Designing a nanobody against an XRE-family transcriptional regulator

The target is a transcriptional regulator with an XRE-family HTH domain, from Actinomycetota.

Target sequence: MVLLRRYIGGVLREYRAERNLTLHEVAKPARVSKGYLSEVERGKKEASSEVLAAVAAALDVPLSQIILDVGFKMAATEGIIPDSVPADLVDRYGSELVEL

Starting nanobody, numbered sequentially along the chain: EVQLQESGGGLVQAGGSLRLSCAASGRTYRPITMGWFRQAPGKEREFVAEIIWAIAKPYYADSVKGRFTISRDNAKNTVYLQMNSLKPEDTAVYYCAAVWSVLGGPEYWGQGTQVTVSS

Here is the predicted structure of the unmutated complex.
Amino acid sequence: MVLLRRYIGGVLREYRAERNLTLHEVAKPARVSKGYLSEVERGKKEASSEVLAAVAAALDVPLSQIILDVGFKMAATEGIIPDSVPADLVDRYGSELVEL
Amino acid sequence: EVQLQESGGGLVQAGGSLRLSCAASGRTYRPITMGWFRQAPGKEREFVAEIIWAIAKPYYADSVKGRFTISRDNAKNTVYLQMNSLKPEDTAVYYCAAVWSVLGGPEYWGQGTQVTVSS
């Protein structure tokens, strides 16, 4: 079983790496220690809602997008992501194309 | 804002390969999905391939399964379509598309890149 904090920490680490930011560069504006952020990223600490919001802001990412990314990763582990293209997804793109 | 820029199209003989790229700009966070559609002259635009970005889960139209591979690069905000064993029927303008919201927000489209497969 993979704990929620492991998924959250992983997504935060991915965004920080994508931006080529150090732990210090994120931790300072988020007002947490570098060591604490490291433990959050590795899934060793639970971050409060306030800390998550502050870290998301320091990364310039909406917290909601972080949660969605976490949700997709969890859903994949839970085996609920469809193996074939969802009909509603294809209909969404196709329907809007026809109306244009 | 958001801009999608396709590249990699061209003329190729049947049985050949091409790799399309689509670079996204205008957002600081990753899309929910990105994918490829195509439109041949006189036909409706059709789905080709799509990827759920966060988990790199690909989906393909039946007509391209086994021949095309979609992938993405987080660092470059870029999706790729590797097209192998190309057929004249694959001739079309290929469009990149992306969505950043699960709640009915707008989809974004590139300008398209021409792929022509000669027999």

Every structure and outcome here comes from computational prediction, and none has been confirmed by experiment.

Problem 1. Binder Y29 rests on target P62 and Q65, R30 touches Y15 and forms salt bridges with E14, E18 and D69, and V99 meets Y93. What do the swaps Y29->I, R30->M and V99->Y do?

Solution. They are predicted to weaken binding, and no reliable pose emerges. Losing the arginine's charge may contribute. The starting design remains the incumbent, the best so far, on which each step builds until a variant beats it.

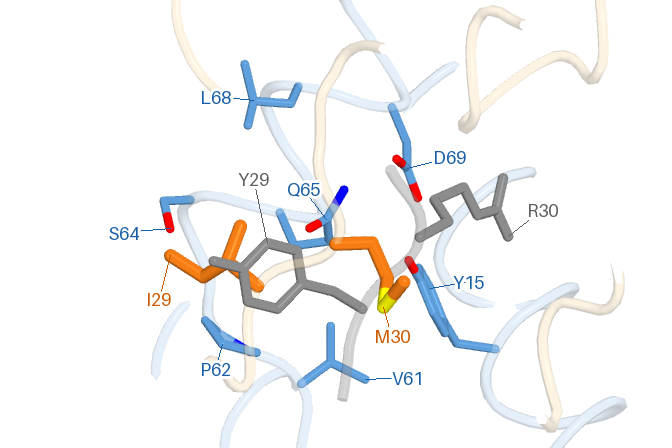
R30->M and Y29->I near target Y15, P62, Q65 and D69, with old side chains gray, new ones orange and target residues blue. In every panel, a dashed line is a polar contact in that particular model; the text follows the consensus of the predictions, so the two can differ.

Problem 2. Binder Y29 touches target P62 and Q65, I55 contacts F72, K73, A76 and I81, and Y59 lines the P82 to P86 loop. How do Y29->F, I55->T and Y59->R fare?

Solution. Predicted affinity decreases sharply, leaving the placement uncertain. More polar side chains at 55 and 59 may suit these largely nonpolar surfaces poorly.

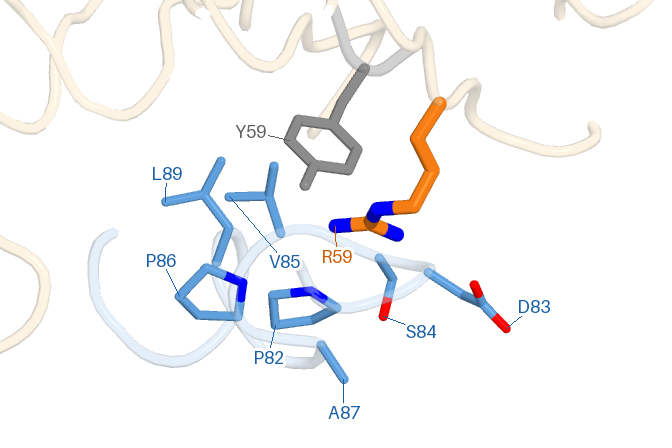
Y59->R beside target residues P82 to P86.

Problem 3. Binder G105 has no consistent target contact. What follows from G105->R?

Solution. The calculation disfavors it. No dependable pose is available to explain why.

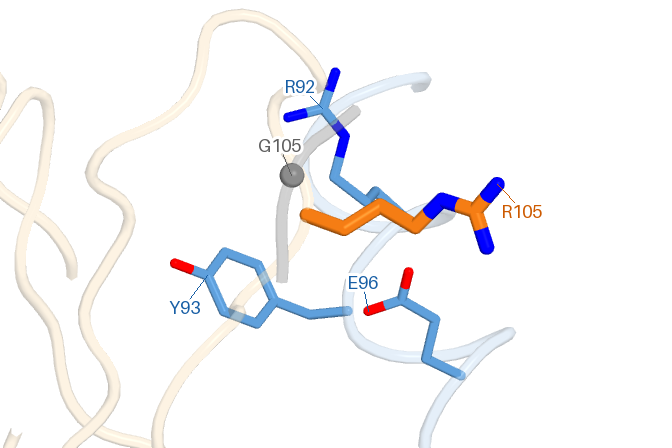
G105->R, overlaid on the incumbent's pose, near target R92, Y93 and E96.

Problem 4. Binder E107, in CDR3, only grazes target E96. What does E107->S do?

Solution. It is predicted to strengthen binding and joins the incumbent. S107 sits against target Y93. Removing a negative charge near E96 may ease repulsion, while the shorter side chain may fit better beside the ring.

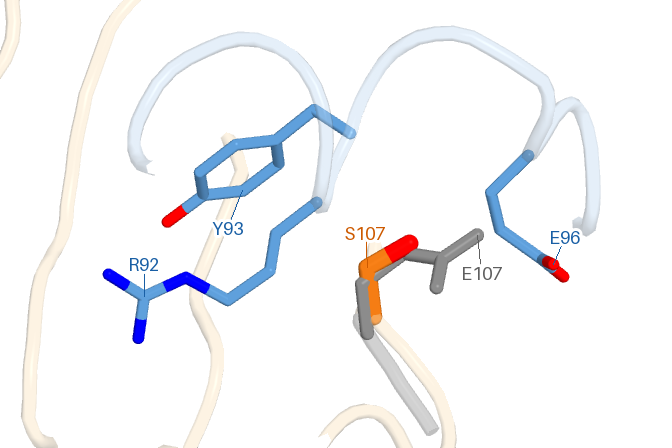
E107->S near target R92, Y93 and E96.

Problem 5. Binder R30 pairs with target E14, E18 and D69, I52 touches F72 and L89, and S101 brushes R92. What comes of R30->L, I52->R and S101->L?

Solution. The variant is far inferior by the score and cannot be placed reliably. Leucine cannot form the salt bridges, and arginine brings charge to a hydrophobic patch. Either could be costly.

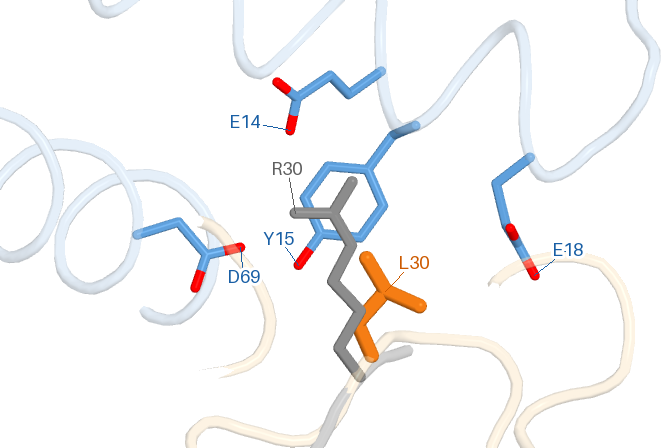
R30->L among target E14, Y15, E18 and D69.

Problem 6. Binder Y29 contacts target Y15, P62 and Q65, R30 engages the acidic cluster, and W100 skims Q65. How do Y29->R, R30->Y and W100->L compare?

Solution. This design is predicted to bind much more weakly. Its pose is unresolved, but an arginine at 29 apparently does not make up for the other changes.

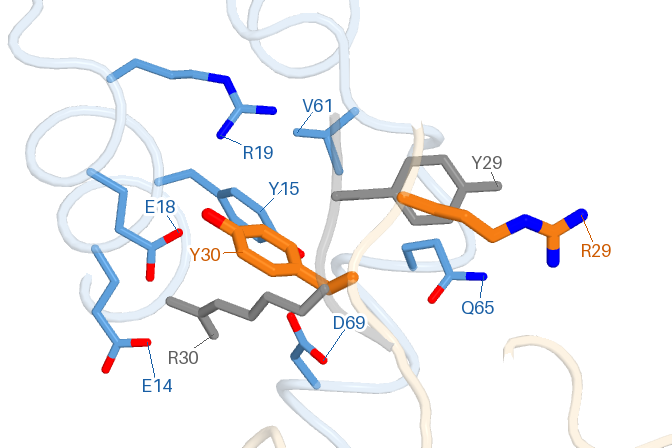
R30->Y and Y29->R, overlaid on the incumbent's pose, near target E14, Y15, E18 and D69.

Problem 7. Binder A97 lies against target Y93. What happens with A97->N?

Solution. Predicted affinity decreases, and the new contacts are uncertain. A larger, polar amide may fit poorly where a methyl group meets the ring.

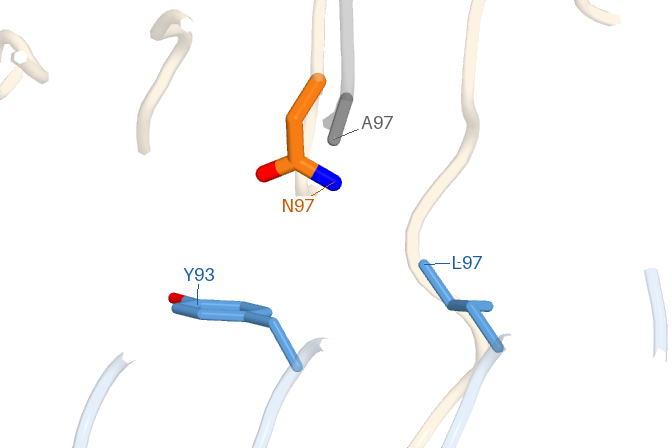
A97->N near target Y93 and L97.

Problem 8. Binder T28 hydrogen-bonds to target R19 and D60, Y59 hydrogen-bonds to the P82 backbone, and V102 touches L68. What do T28->Q, Y59->F and V102->F do?

Solution. They are strongly disfavored by the calculation, with no trustworthy pose. Phenylalanine lacks the hydroxyl for the P82 bond, though this step cannot isolate that loss.

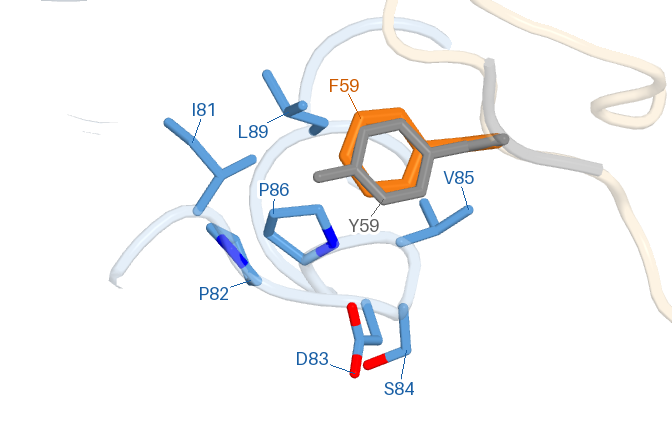
Y59->F beside target I81 to P86 and L89.

Problem 9. Binder Y59 covers target P82 to P86 and L89, while A97 and V99 both touch target Y93. How do Y59->Q, A97->R and V99->I fare?

Solution. They are predicted to weaken binding greatly. The geometry is unclear, but lost aromatic packing and crowding around Y93 are plausible causes.

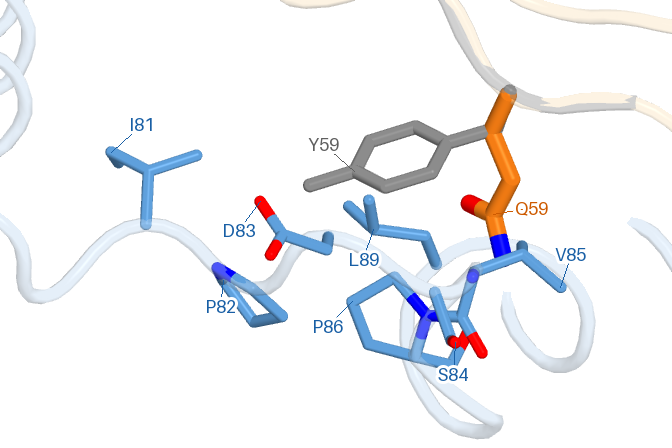
Y59->Q, overlaid on the incumbent's pose, beside target I81 to P86.

Problem 10. Binder G105 still lacks a steady target partner. What does G105->R do now that the binder carries S107?

Solution. It is inferior by the score, and the arginine finds no lasting contact. Binder T28 and R30 gain hydrogen bonds to target D60 and Q65, while Y59 loses its contact with P86. Glycine's flexibility may matter to CDR3.

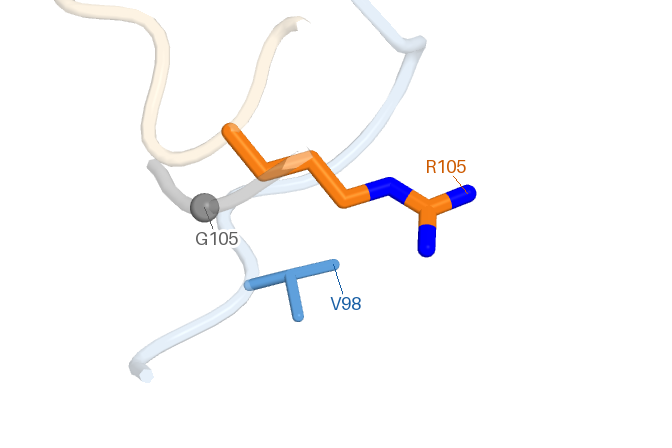
G105->R with target V98.

Problem 11. Binder K57 leans on target I81 and forms a salt bridge with D83. What follows from K57->S?

Solution. Predicted affinity decreases steeply, and the binder has no settled placement. Short, neutral serine probably supplies neither the packing nor the charge pairing.

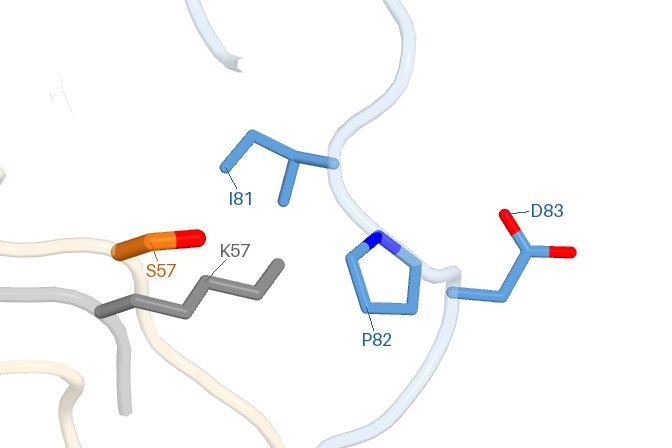
K57->S near target I81, P82 and D83.

Problem 12. Binder Y29 sits against target Y15, P62 and Q65. What does Y29->F do alone?

Solution. The variant is predicted to bind more weakly, in an uncertain pose. The hydroxyl seems to matter, although the tyrosine's contacts do not show why.

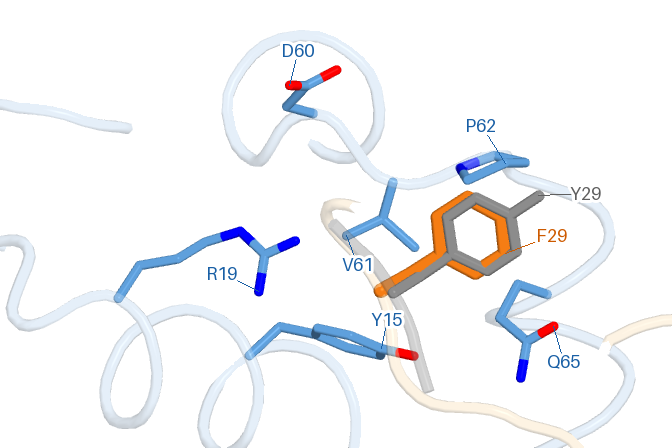
Y29->F near target Y15, P62 and Q65.

Problem 13. Binder A97 contacts target Y93. How does A97->F fare?

Solution. The calculation disfavors it and gives no firm pose. Since polar asparagine and nonpolar phenylalanine both lose to alanine, limited room is the likelier explanation.

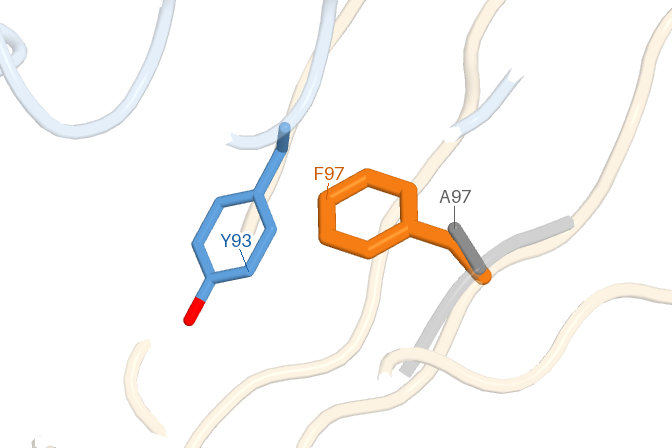
A97->F beside target Y93.

Problem 14. Binder T28 bonds to target R19 and D60, I52 meets F72 and L89, and K57 engages I81 and D83. What comes of T28->Y, I52->W and K57->F?

Solution. The result is far inferior by the score, with its contacts unresolved. The bulky rings may overfill these sites, but their individual effects cannot be separated.

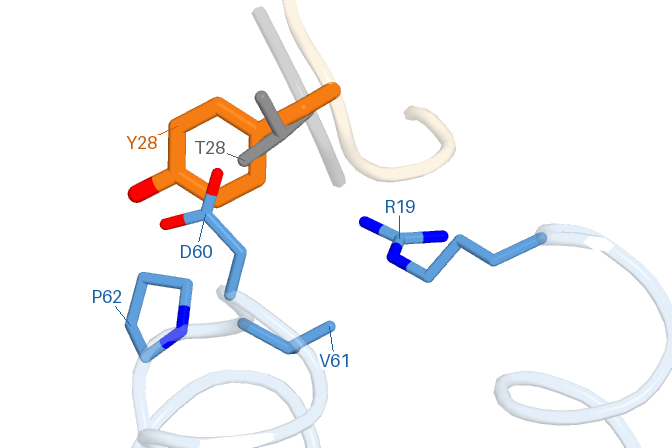
T28->Y near target R19 and D60.

Problem 15. Binder T28 bonds to target R19 and D60, E50 rests on L89, and W100 grazes Q65. What do T28->S, E50->I and W100->Y do?

Solution. The variant is predicted to bind much more tightly and becomes the incumbent. S28 and Y100 keep their predecessors' contacts, while I50 now meets target V90 and Y93. Binder V99 gains contact with R92 and a backbone hydrogen bond to Y93, and G104 gains one to R92. The salt bridge from K57 to target D83 disappears, so it seems dispensable here. Replacing a carboxylate with a hydrophobic side chain at 50 plausibly helps most, though no swap is tested alone.

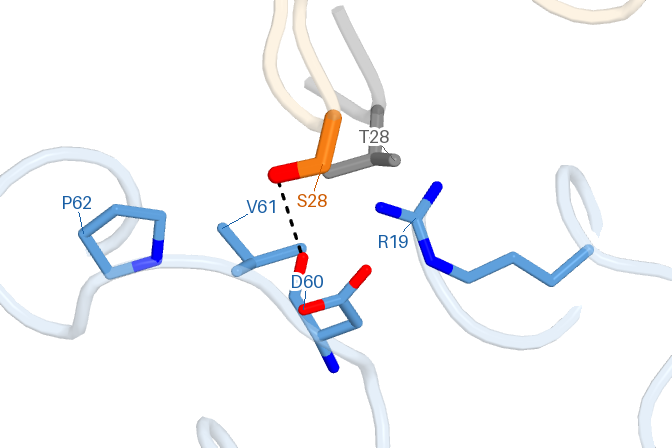
T28->S near target R19 and D60.

Problem 16. Binder I55 nestles among target F72, K73, A76 and I81. What happens with I55->E?

Solution. The swap is predicted to weaken binding severely, and no credible pose results. Despite the nearby lysine, this patch probably needs hydrophobic packing more than an opposite charge.

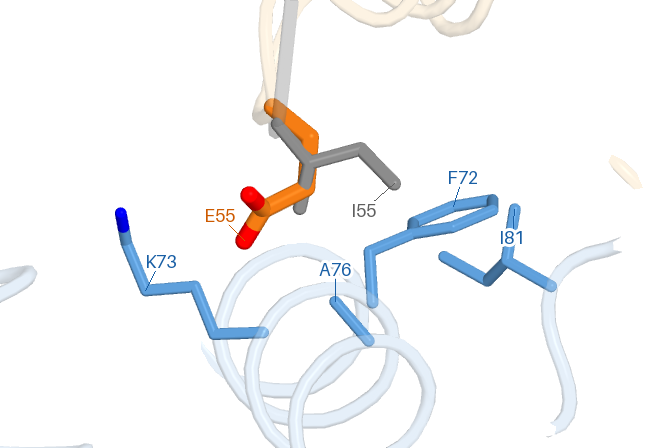
I55->E among target F72, K73, A76 and I81.

Problem 17. Binder T33 hydrogen-bonds to target Y93 through both backbone and side chain. What follows from T33->R?

Solution. Predicted affinity decreases greatly. The pose shifts, and R33 only brushes target D88 and L89. Binder P106 reaches Y93, but F47 loses V90, and I50 loses both V90 and Y93. Arginine is probably too long for this site.

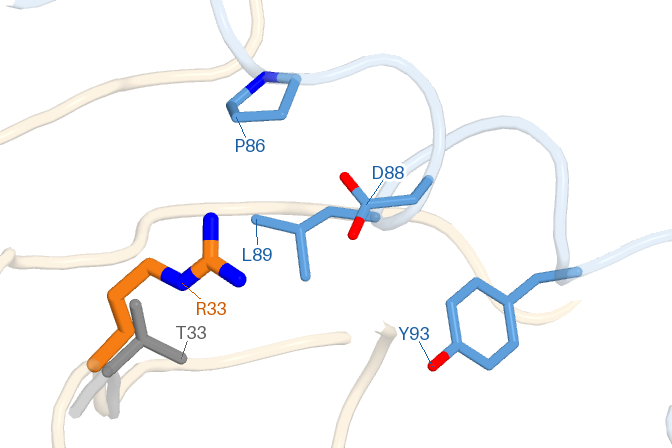
T33->R near target D88, L89 and Y93.

Problem 18. Binder S28 bonds to target R19 and D60, Y29 touches P62 and Q65, and G105 now skims R92. How do S28->H, Y29->F and G105->V compare?

Solution. They are disfavored by the calculation. H28 keeps only R19, F29 keeps only P62, and V105 has no stable partner. Binder V99 and G104 also lose their backbone bonds to target Y93 and R92, so the cost may be spread across both loops.

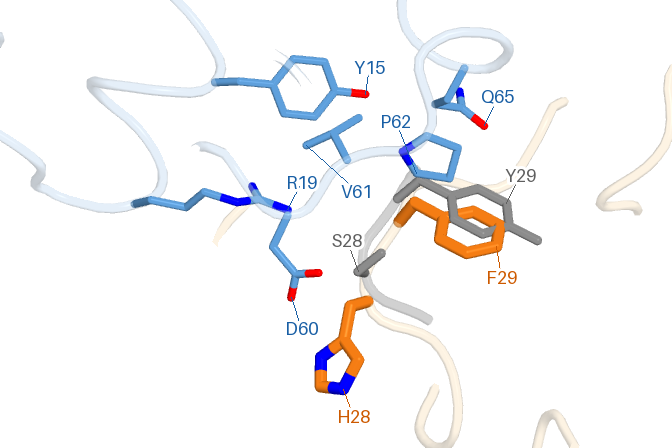
S28->H and Y29->F near target R19, D60, P62 and Q65.

Problem 19. Binder S107 rests against target Y93. What does S107->L do?

Solution. It is inferior by the score. Leucine touches both Y93 and E96, but binder V99 loses its R92 contact and its backbone bond to Y93. The extra bulk may nudge CDR3 out of place.

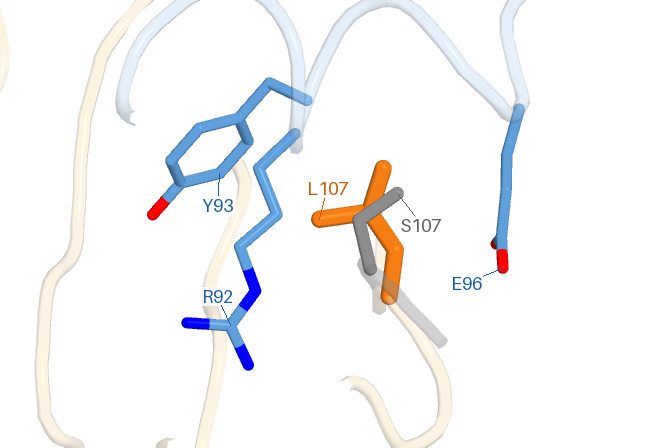
S107->L near target R92, Y93 and E96.

The best design carries E107->S from step 4 and T28->S, E50->I and W100->Y from step 15. It is predicted to bind much more tightly than the start, with a confidently modelled interface.

Final sequence: EVQLQESGGGLVQAGGSLRLSCAASGRSYRPITMGWFRQAPGKEREFVAIIIWAIAKPYYADSVKGRFTISRDNAKNTVYLQMNSLKPEDTAVYYCAAVYSVLGGPSYWGQGTQVTVSS

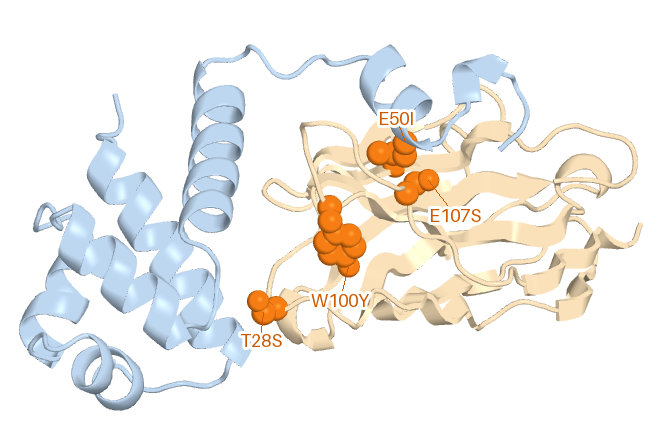
The final complex, with the target pale blue, the binder pale orange and the changed side chains as orange spheres.

The predictions favor a close fit around target Y93, built from binder T33, F37, I50, A97, V99, S107 and W109, with CDR3 backbone bonds to neighboring R92. They prefer small residues at 97 and 107, threonine at 33, glycine at 105 and probably a hydrophobe at 50.

Elsewhere, the favored binder covers target F72 with nonpolar I32, I52, A54 and I55, and lays Y59 along the P82 to P86 loop. It offers positive R30 to target E14, E18 and D69, tyrosine at 29 to P62 and Q65, and a small hydroxyl-bearing residue at 28 to D60. Positions 28, 30, 50, 52 and 59 change only in combinations, so those preferences are less certain. The calculations argue against negative charge at 55, trimming K57 to serine, and added bulk at 33, 97, 105 or 107.